# Recognizing a PIN Domain: An Antibody Fv Case Study

The target is a PIN domain-containing protein from Cellulomonas. Its sequence, possibly one domain of the full protein: MGRVPPRVVESPRVYADGSALTRFLPGAPQGQMWRAWAERFEPMLLTTPLGTTELRGTARTLGGQAVQDVAHDVARRLEVIRFSDQAIARATDVGGVATAYVALHCGAMLTHRDVTGVATYDAHLARLGALFGLVVVSPGLPTRWWERDATPW

The starting antibody Fv, VH and VL, with residues numbered sequentially along each chain: VH: QVHLQQSGAELLRPGTSVKMSCKASGYTFTSYWMGWTKQRPGHGLEWIGDIFAGKDVVNYNEKFKGKATLTADKSSSTAYMQFSSLTSEDSAIYYCARELAIYLNEDDTIYWGQGTSVTVSS VL: DIILTQDELSNPVTSGESVSISCRSSKSSDDEDDYLFANWFLQRPGQSPQLLIYLDDKRASGVSDRFSGSGSGTDFTLEISRVKAEDVGVYYCQQLDNNIYTFGGGTKLEIK

A model of the two together, with the target as the first chain:
């Protein structure tokens, strides 16, 4: 399956969903590799209230004040963009082939003019990002890991 | 091809300032950190700081805060470093480098400029 | 501030031998989430530095498989197998902590 080439923008950004943001939490899988990347490239990160909700929900489930403090700090320091009407319309376009949460992430990331990459550990969102020409960022996972089980939509 | 071209050698008097440049080509300038490193004769490498041109974020080694000023011009893909209040201890070679990005699916490396020689004479 | 300590090699190395270069970090951590990776550089005489290894053990693009790295805790090692004349230079370790890079003092490799 071919990829759309990445868009060229003046100040590129990377959209992160909750699966990426939870790698900030203590003991998270791929956490060392995620934090090594994010330490340098956090200034590019964007998310939505859905991403921060996914982060805080995971932190609450894991429990403990230290874990929840990390989630709070992450949610405060990242730029959080709102769901525009255009983003919701775009989410509807992909909703037939993705869960509502994946569709909302996809709508948000595709409508922001500066987003050229997607940080995620969710295979469906990664596949959609690659299909639409976004660079997929998943530190610690193998090359094109989202293609290994080439599952129909 | 990634290429970093640094400005030419400088001969300067103590107490003055210098501004040196590092022009980048062959990659998206706003997607990478540009670092600066000092090397005095007979000494090792000393990291000064870096700049992320995409968001104008700057980090400084504490030793160089107030001494070095890092800027970038996105339209010309050029990073700048200014040193103030020069002394003989500022006589060194100064390198710019495109720092690691650690992208999935790519081999990675650091690309260095050729160095700018600064000599401060009393 | 991090201090990276590199030992001197006591003698020039015979061509074809293997050599280990060590780096020790003053930053210690009991928590794997605070672990700091090391990078390794070679600077040949009269040249700009060259990245050899990043994230402890990953070879940079274009670097020979004669170079390998490892690390744990605060101790990091660069291994050079079958040392060649082109390996002569100064080797530096480096760490990143809180967006600040620090270089070690350097280890000079000479061939007799």
């Amino acid at each position: 399956m071919g990829r759309v080439p990445p868009r060229v923008v003046e100040s590129p950004r990377v959209y992160a969903d909750g699966s990426a943001l939870t790698r900030f939490l203590p003991g998270a899988p791929q956490g060392q590799m995620w934090r090594a990347w994010a330490e340098r490239f956090e200034p590019m990160l964007l998310t939505t209230p859905l991403g921060t909700t996914e982060l805080r929900g995971t932190a609450r489930t894991l429990g403990g004040q230290a874990v929840q403090d990390v989630a709070h700090d992450v949610a405060r320091r990242l730029e959080v963009i709102r769901f525009s009407d255009q983003a919701i319309a775009r989410a509807t376009d992909v909703g037939g082939v993705a869960t509502a949460y994946v569709a909302l992430h996809c709508g948000a990331m595709l409508t922001h003019r500066d987003v050229t990459g997607v940080a995620t550990y969710d295979a469906h969102l990664a596949r959609l990002g690659a299909l639409f020409g976004l660079v997929v960022v998943s530190p610690g996972l193998p090359t094109r890991w989202w293609e290994r089980d080439a599952t129909p939509w | 091809q990634v290429h970093l071209q640094q400005s030419g050698a400088e001969l300067l008097r103590p107490g003055t300032s210098v501004k040196m440049s590092c022009k980048a080509s062959g990659y998206t300038f706003t997607s990478y950190w540009m670092g600066w490193t000092k090397q005095r004769p007979g000494h090792g490498l000393e990291w000064i700081g870096d700049i992320f041109a995409g968001k104008d974020v700057v980090n400084y080694n504490e030793k160089f805060k107030g001494k070095a000023t890092l800027t970038a011009d996105k339209s010309s893909s050029t990073a700048y470093m200014q040193f103030s209040s020069l002394t003989s201890e500022d006589s060194a070679i100064y390198y710019c480098a495109r720092e690691l990005a650690i992208y999935l699916n790519e081999d990675d490396t650091i690309y260095w400029g050729q160095g700018t020689s600064v000599t401060v004479s009393s | 501030d991090i201090i990276l300590t590199q030992d001197e090699l006591s003698n020039p190395v015979t061509s074809g031998e293997s050599v280990s270069i060590s780096c020790r970090s003053s930053k210690s951590s009991d928590d794997e989430d605070d672990y700091l990776f090391a990078n390794w550089f070679l600077q040949r005489p009269g040249q700009s530095p060259q990245l050899l290894i990043y994230l402890d053990d990953k070879r940079a693009s274009g670097v020979s498989d004669r170079f390998s790295g490892s690390g744990s805790g605060t101790d990091f090692t660069l291994e050079i197998s079958r040392v060649k004349a082109e390996d002569v230079g100064v080797y530096y370790c480096q760490q990143l902590d809180n967006n600040i890079y620090t270089f070690g003092g350097g280890t000079k490799l000479e061939i007799k």

Every structure and every effect on binding described here is computed by a structure prediction model, not measured in a laboratory.

## 1. VL D97A + N98G

Both changes fall in CDR-L3, where an acidic side chain becomes a methyl group and its polar neighbour becomes glycine. The pair scores below the starting design, which stays the running best.

VL D97 makes only slight contact with target E39, and A97 does the same. VL N98 holds E39 through a hydrogen bond from its own backbone, so G98 can keep that bond without a side chain. VH K74 even gains a hydrogen bond to target S11. The contacts therefore don't explain the loss. One possibility is that glycine makes the loop more flexible, and so harder to hold in its binding shape.

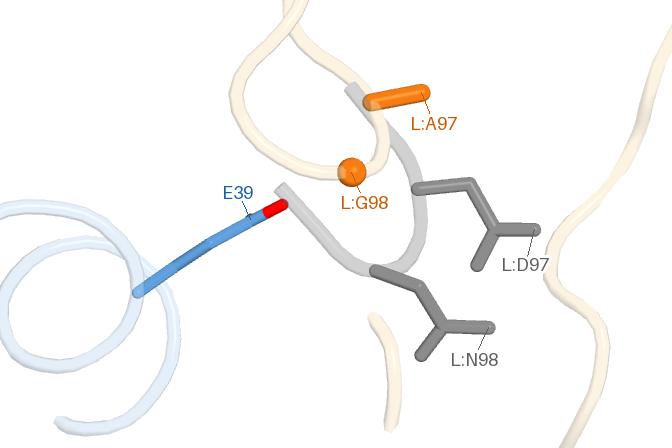
VL D97A and N98G beside target E39, with the old side chains in gray, the new ones in orange and the target in blue. Dashes in these pictures mark polar contacts in a single prediction; a bond that most other predictions lack is treated as absent in the text.

## 2. VH A101V + L104V

This trial places valine at two positions in CDR-H3: a larger side chain at 101 and a shorter one at 104. The pair is predicted to be severely harmful, and neither change is kept.

In the running best, VH A101 rests against target F41, while L104 lightly touches target S138, L141 and P142. With both valines present, the model no longer settles on a dependable placement of the antibody, so there are no new contacts to compare. Valine's extra bulk at 101 may be hard to fit near F41, but the trial cannot separate that from the effect of shortening L104.

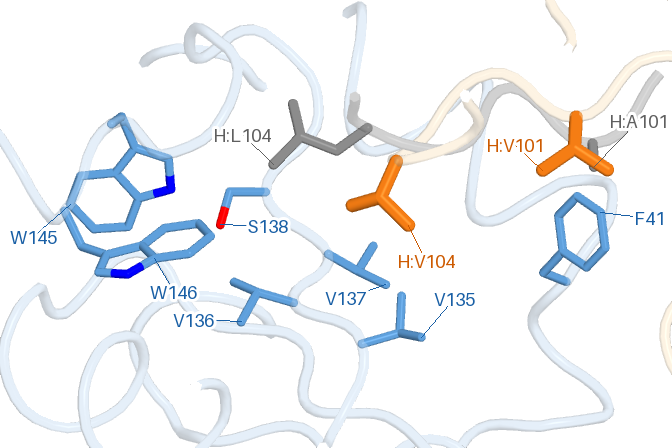
VH A101V and L104V, shown with target F41, V135, V136, V137, S138, W145 and W146.

## 3. VH Y103E

Near the tip of CDR-H3, a large aromatic residue gives way to a smaller, negatively charged one. The change is expected to enhance affinity, and Y103E joins the running best.

VH Y103 has no lasting contact with the target. E103 lies against target W37, V137 and P139, and its side chain hydrogen-bonds to the backbone of S138. The neighbours shift too: VH I102 gains a backbone hydrogen bond to W37, and L104 now packs against F41. As this is a single change, the predicted gain belongs to it. A likely reason is that the carboxylate finds a polar partner in the target's backbone, which the tyrosine did not.

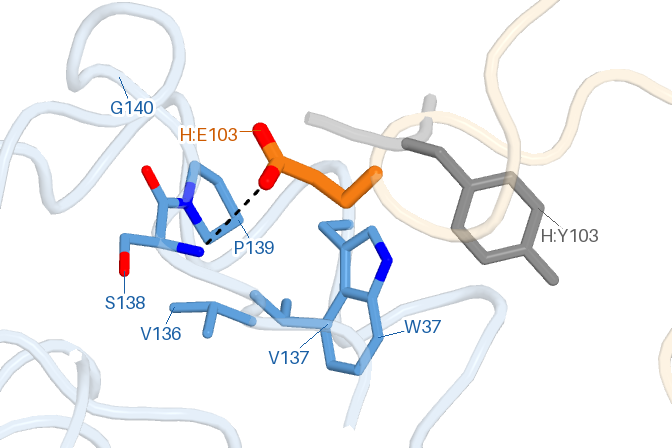
VH Y103E near target W37, V136, V137, S138, P139 and G140.

## 4. VH A101Y + VL L96Y

Tyrosine enters both chains here, replacing a small residue in CDR-H3 and an aliphatic one in CDR-L3. The result falls far below the running best, which is unchanged.

Before the changes, VH A101 packs on target F41, and VL L96 packs on target E39 and R40. Afterwards the model offers no placement it can trust, so the fate of those contacts is unknown. Both tyrosines are much bulkier than the residues they replace, and crowding is a reasonable inference. Which of the two does more damage remains open.

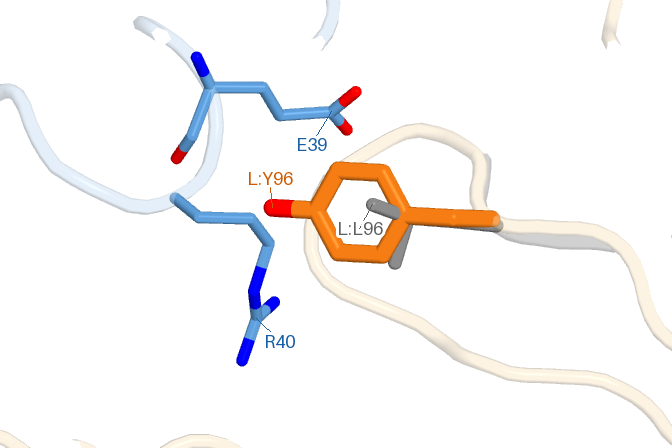
VL L96Y laid onto the earlier design's pose, near target E39 and R40.

## 5. VH E103D

The CDR-H3 glutamate introduced in trial 3 becomes aspartate, which has the same charge on a shorter side chain. The change is predicted to be harmless, scoring about level with the running best, and E103 stays.

VH D103 still hydrogen-bonds through its side chain to the backbone of target S138 and still packs on V137. It gives up the packing that E103 has on W37 and P139. The even result suggests that the acidic group matters more here than the additional reach, although the two could differ by less than the prediction can resolve.

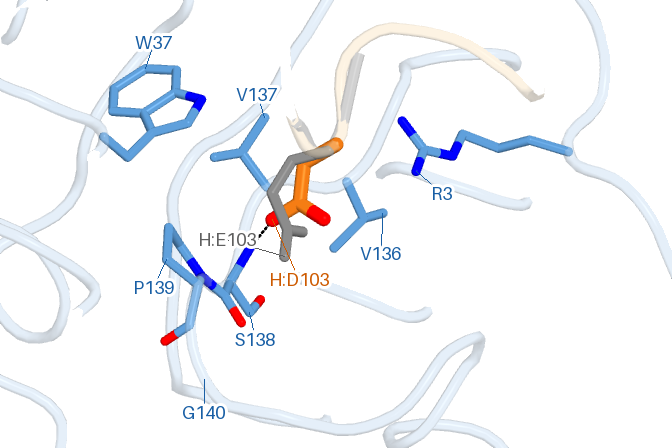
VH E103D near target R3, W37, V136, V137, S138, P139 and G140.

## 6. VL D33E + L96M

In CDR-L1 an acid is lengthened, and in CDR-L3 leucine is exchanged for the more flexible methionine. Together the changes are expected to reduce affinity, and the running best stands.

VL D33 forms a salt bridge with target R35, packs on R35 and P26, and hydrogen-bonds through its side chain to the backbone of G27. E33 keeps the contacts with P26 and G27 but loses both the salt bridge and the packing on R35. At the other site, M96 packs on E39 and R40 just as L96 does. The lost charge pairing is the more visible cause, though a cost from methionine cannot be excluded.

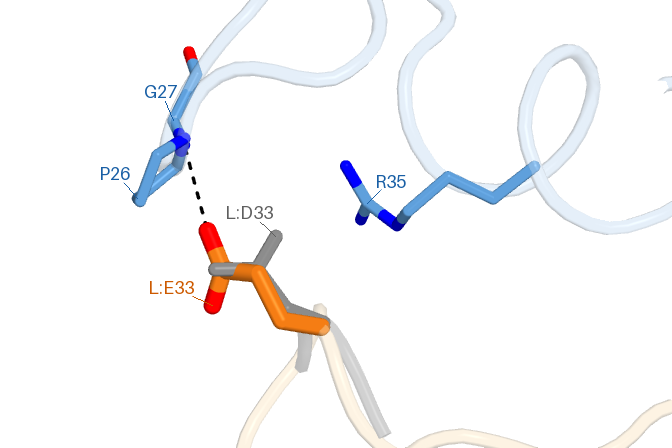
VL D33E near target P26, G27 and R35.

## 7. VH L104Y

An aliphatic residue in CDR-H3 becomes a larger aromatic one. The design scores about the same as the running best, and L104 is retained.

VH L104 packs on target F41; Y104 packs on both F41 and W37. VH I102 also gains packing on W37, F41 and V137. In exchange, E103 loses its contacts with W37 and V137 and its hydrogen bond to the backbone of S138. The likely reading is a trade, with added hydrophobic contact offsetting lost polar contact.

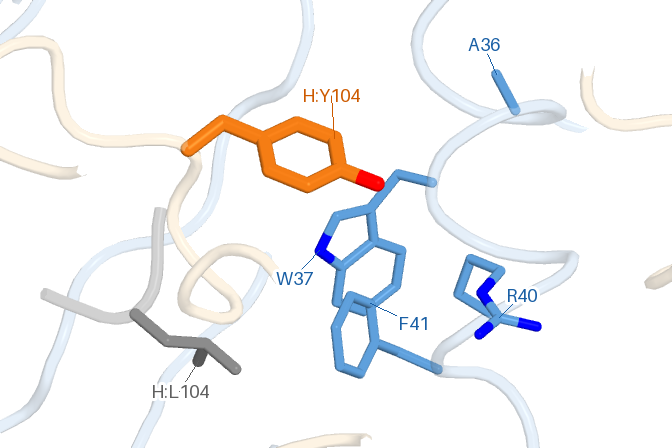
VH L104Y, with the old binder laid onto the new pose, near target A36, W37, R40 and F41.

## 8. VH T30K

In CDR-H1, a short polar side chain becomes a long, positively charged one facing an acidic target residue. The outcome is level with the running best, so T30 remains.

VH T30 packs on target E10. K30 does as well, and its side chain adds hydrogen bonds to the backbone of V9 and E10. These additions bring no predicted benefit. Perhaps the cost of holding a flexible lysine in place cancels what its new bonds provide.

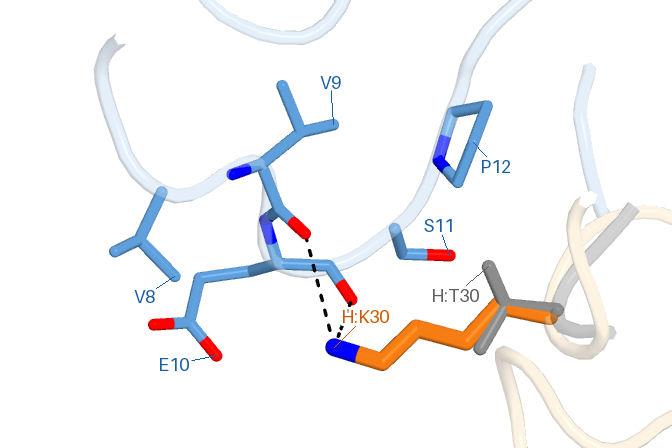
VH T30K near target V8, V9, E10, S11 and P12.

## 9. VH A101F + VL N99Y

Two aromatic residues come in together, one in the middle of CDR-H3 and one in CDR-L3. The pair is predicted to be strongly harmful and is not carried forward.

VH F101 has more contact than A101, packing on target W37 and M44 as well as F41. Around it, however, E103 loses its packing on W37 and its hydrogen bond to the backbone of S138, and L104 loses F41. On the light chain, N99 uses its side chain to hydrogen-bond to R40 and to the backbone of E39. Y99 loses both bonds, keeping only its own backbone bond to E39 and some packing there. Bulk at 101 and lost polar contacts at 99 are both plausible causes, and the trial doesn't separate them.

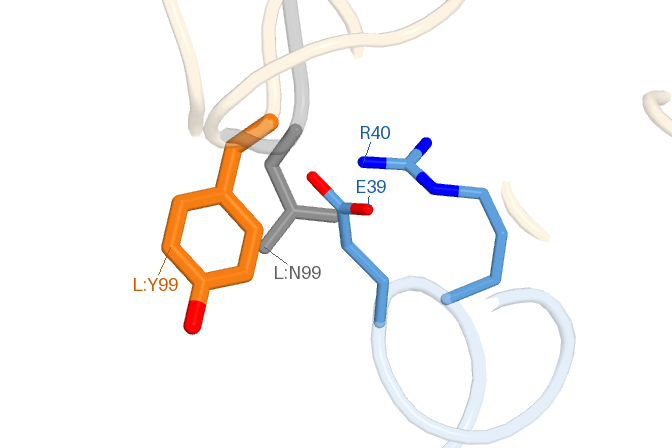
VL N99Y near target E39 and R40.

## 10. VH K55R

In CDR-H2, one positively charged side chain replaces another. The new design scores above the running best and takes its place.

VH K55 packs on target P43 and sits uncomfortably close to R13, which carries the same charge. R55 remains near R13 but packs on it as well as on P43. Its side chain also hydrogen-bonds to the backbone of P43 and forms a salt bridge with E79. The gain plausibly comes from arginine's broader, flatter charged group, which can serve several partners at once.

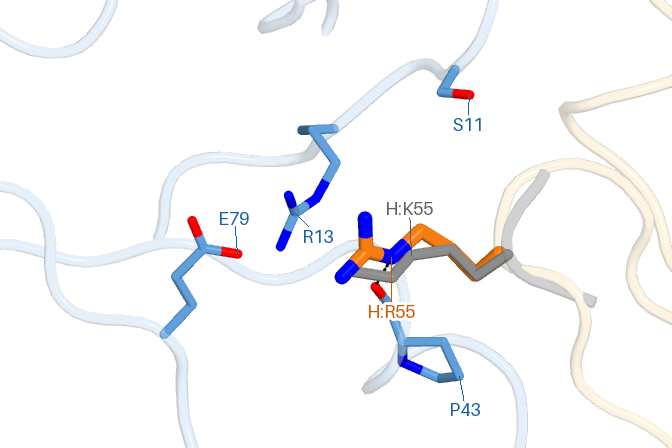
VH K55R near target S11, R13, P43 and E79.

## 11. VH A101G + N105S

Both changes make CDR-H3 side chains smaller: alanine is reduced to glycine, and asparagine to serine. The pair is expected to enhance affinity, and both changes enter the running best.

VH A101 packs on target F41, whereas G101 only grazes it. Position 105 has no lasting target contact before or after. The larger shift is at I102, which now packs on F41, M44 and V135. Against that, F52 loses its packing on F41, and E103 loses W37 and V137. Removing the side chain at 101 may give I102 room to settle among these hydrophobic residues. The contacts point to 101 rather than 105, but the changes were not tried separately.

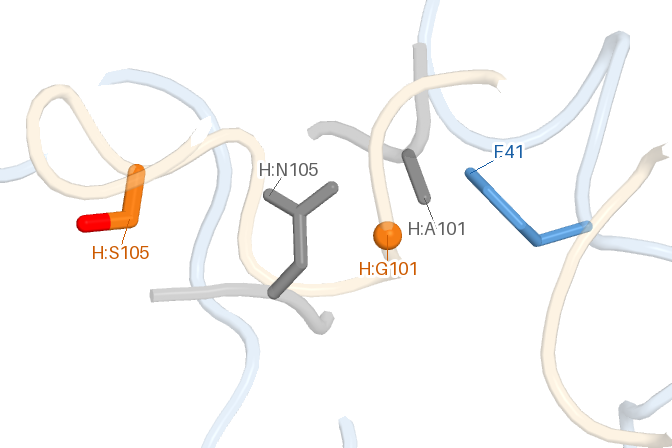
VH A101G and N105S near target F41.

## 12. VH G54R

A glycine in CDR-H2 becomes a long, charged residue, directly beside R55. The change is predicted to be harmful, and G54 stays.

VH G54 makes a backbone hydrogen bond to target S11. R54 packs on S11 but loses that bond. Other contacts go with it: R55 no longer packs on R13, V57 no longer packs on P43, and VL Y101 loses its hydrogen bond to target R40. A large side chain probably disturbs a close approach that glycine permits.

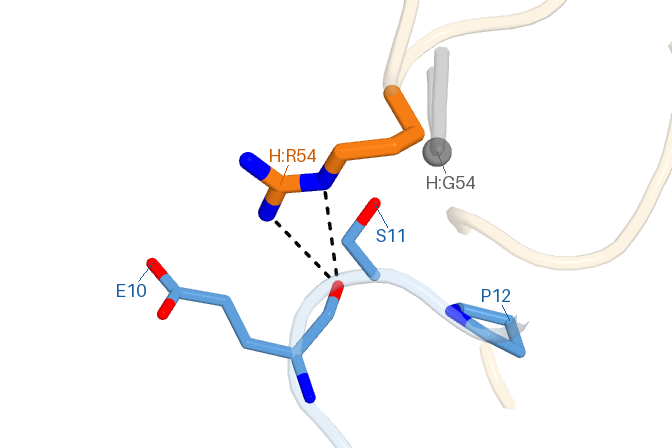
VH G54R near target E10, S11 and P12.

## 13. VL L55R

In CDR-L2, a hydrophobic side chain is replaced by a positively charged one. This scores below the running best, and L55 is kept.

VL L55 packs on target M33. R55 touches more of the surface, reaching A36 and W37 in addition to M33, yet the prediction worsens. Those neighbours are hydrophobic and offer no opposite charge, so the likely cost is burying a charge without a partner.

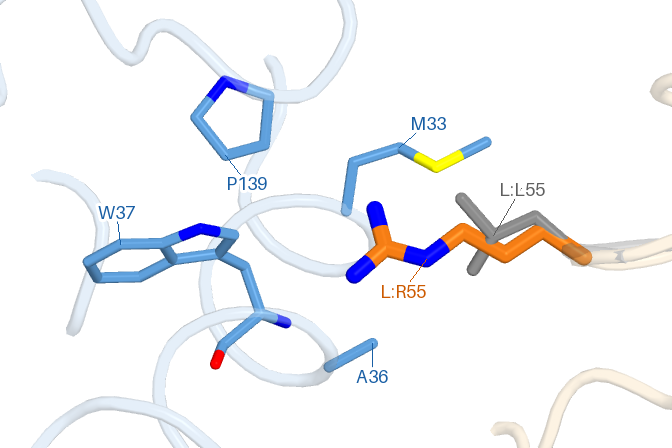
VL L55R near target M33, A36, W37 and P139.

## 14. VL F37G + L55M

CDR-L1 loses an aromatic side chain entirely, while leucine in CDR-L2 becomes methionine. The pair is expected to reduce affinity, and neither change is adopted.

VL F37 packs on target Q32, M33 and A36; G37 has no lasting contact. M55 still packs on M33, as L55 does. There is some compensation, as D34 gains a backbone hydrogen bond to Q32 and Y35 packs on M33 and A36. But D33 loses its packing on P26, and Y101 its hydrogen bond to R40. The missing aromatic surface is the likelier cause, though methionine's share is untested.

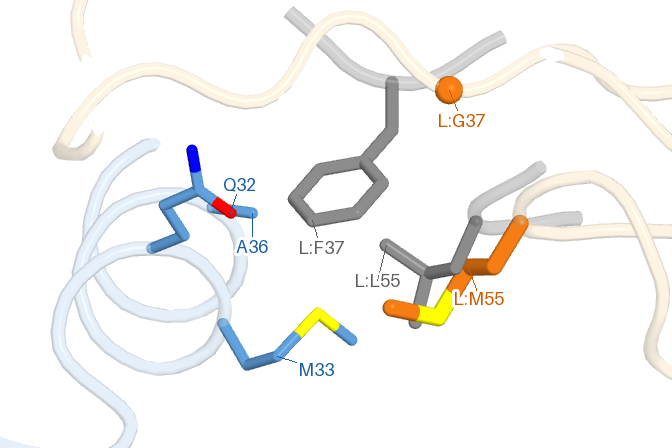
VL F37G and L55M near target Q32, M33 and A36.

## The best design

The design from trial 11 is the overall best. It carries VH K55R, A101G, Y103E and N105S, leaves VL unchanged, and is predicted to bind far better than the starting design.

Its sequence: VH: QVHLQQSGAELLRPGTSVKMSCKASGYTFTSYWMGWTKQRPGHGLEWIGDIFAGRDVVNYNEKFKGKATLTADKSSSTAYMQFSSLTSEDSAIYYCARELGIELSEDDTIYWGQGTSVTVSS VL: DIILTQDELSNPVTSGESVSISCRSSKSSDDEDDYLFANWFLQRPGQSPQLLIYLDDKRASGVSDRFSGSGSGTDFTLEISRVKAEDVGVYYCQQLDNNIYTFGGGTKLEIK

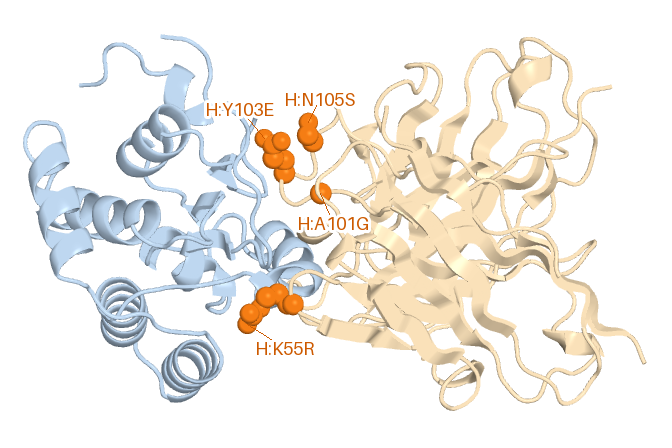
The whole final complex, with the target in pale blue, the binder in pale orange and the side chains that differ from the start as orange spheres.

## What this target wants from a binder

The predictions favor a binder that matches charges at the edges of the site and brings compact hydrophobic groups to its centre.

Target R40 and R35 call for acids. In the final model, VH D50 and E99 pair with R40, and VL D33 pairs with R35. Lengthening D33 costs that pairing, although the trial also altered L96. VL N99 is worth keeping for its polar contacts with E39 and R40.

Around target F41, M44, V135 and V137, VH I102 supplies the hydrophobic contact. Position 101 beside it seems to want a very small residue: valine, tyrosine and phenylalanine all appear in much weaker designs and glycine in a better one, though always alongside another change. At 103 an acid is favored, with glutamate and aspartate about equal. At 104, leucine and tyrosine do equally well.

On the heavy chain's other flank, arginine suits 55 better than lysine, and glycine suits 54 better than arginine. Threonine and lysine are interchangeable at 30. On the light chain, 55 should stay hydrophobic to meet M33, and an aromatic residue at 37 is probably valuable.

What to avoid is bulk where the chains fit closely, and charge set against hydrophobic surface without a partner. Nor is a longer list of contacts proof of a better design: VL L55R gains contacts and is still predicted to bind less well.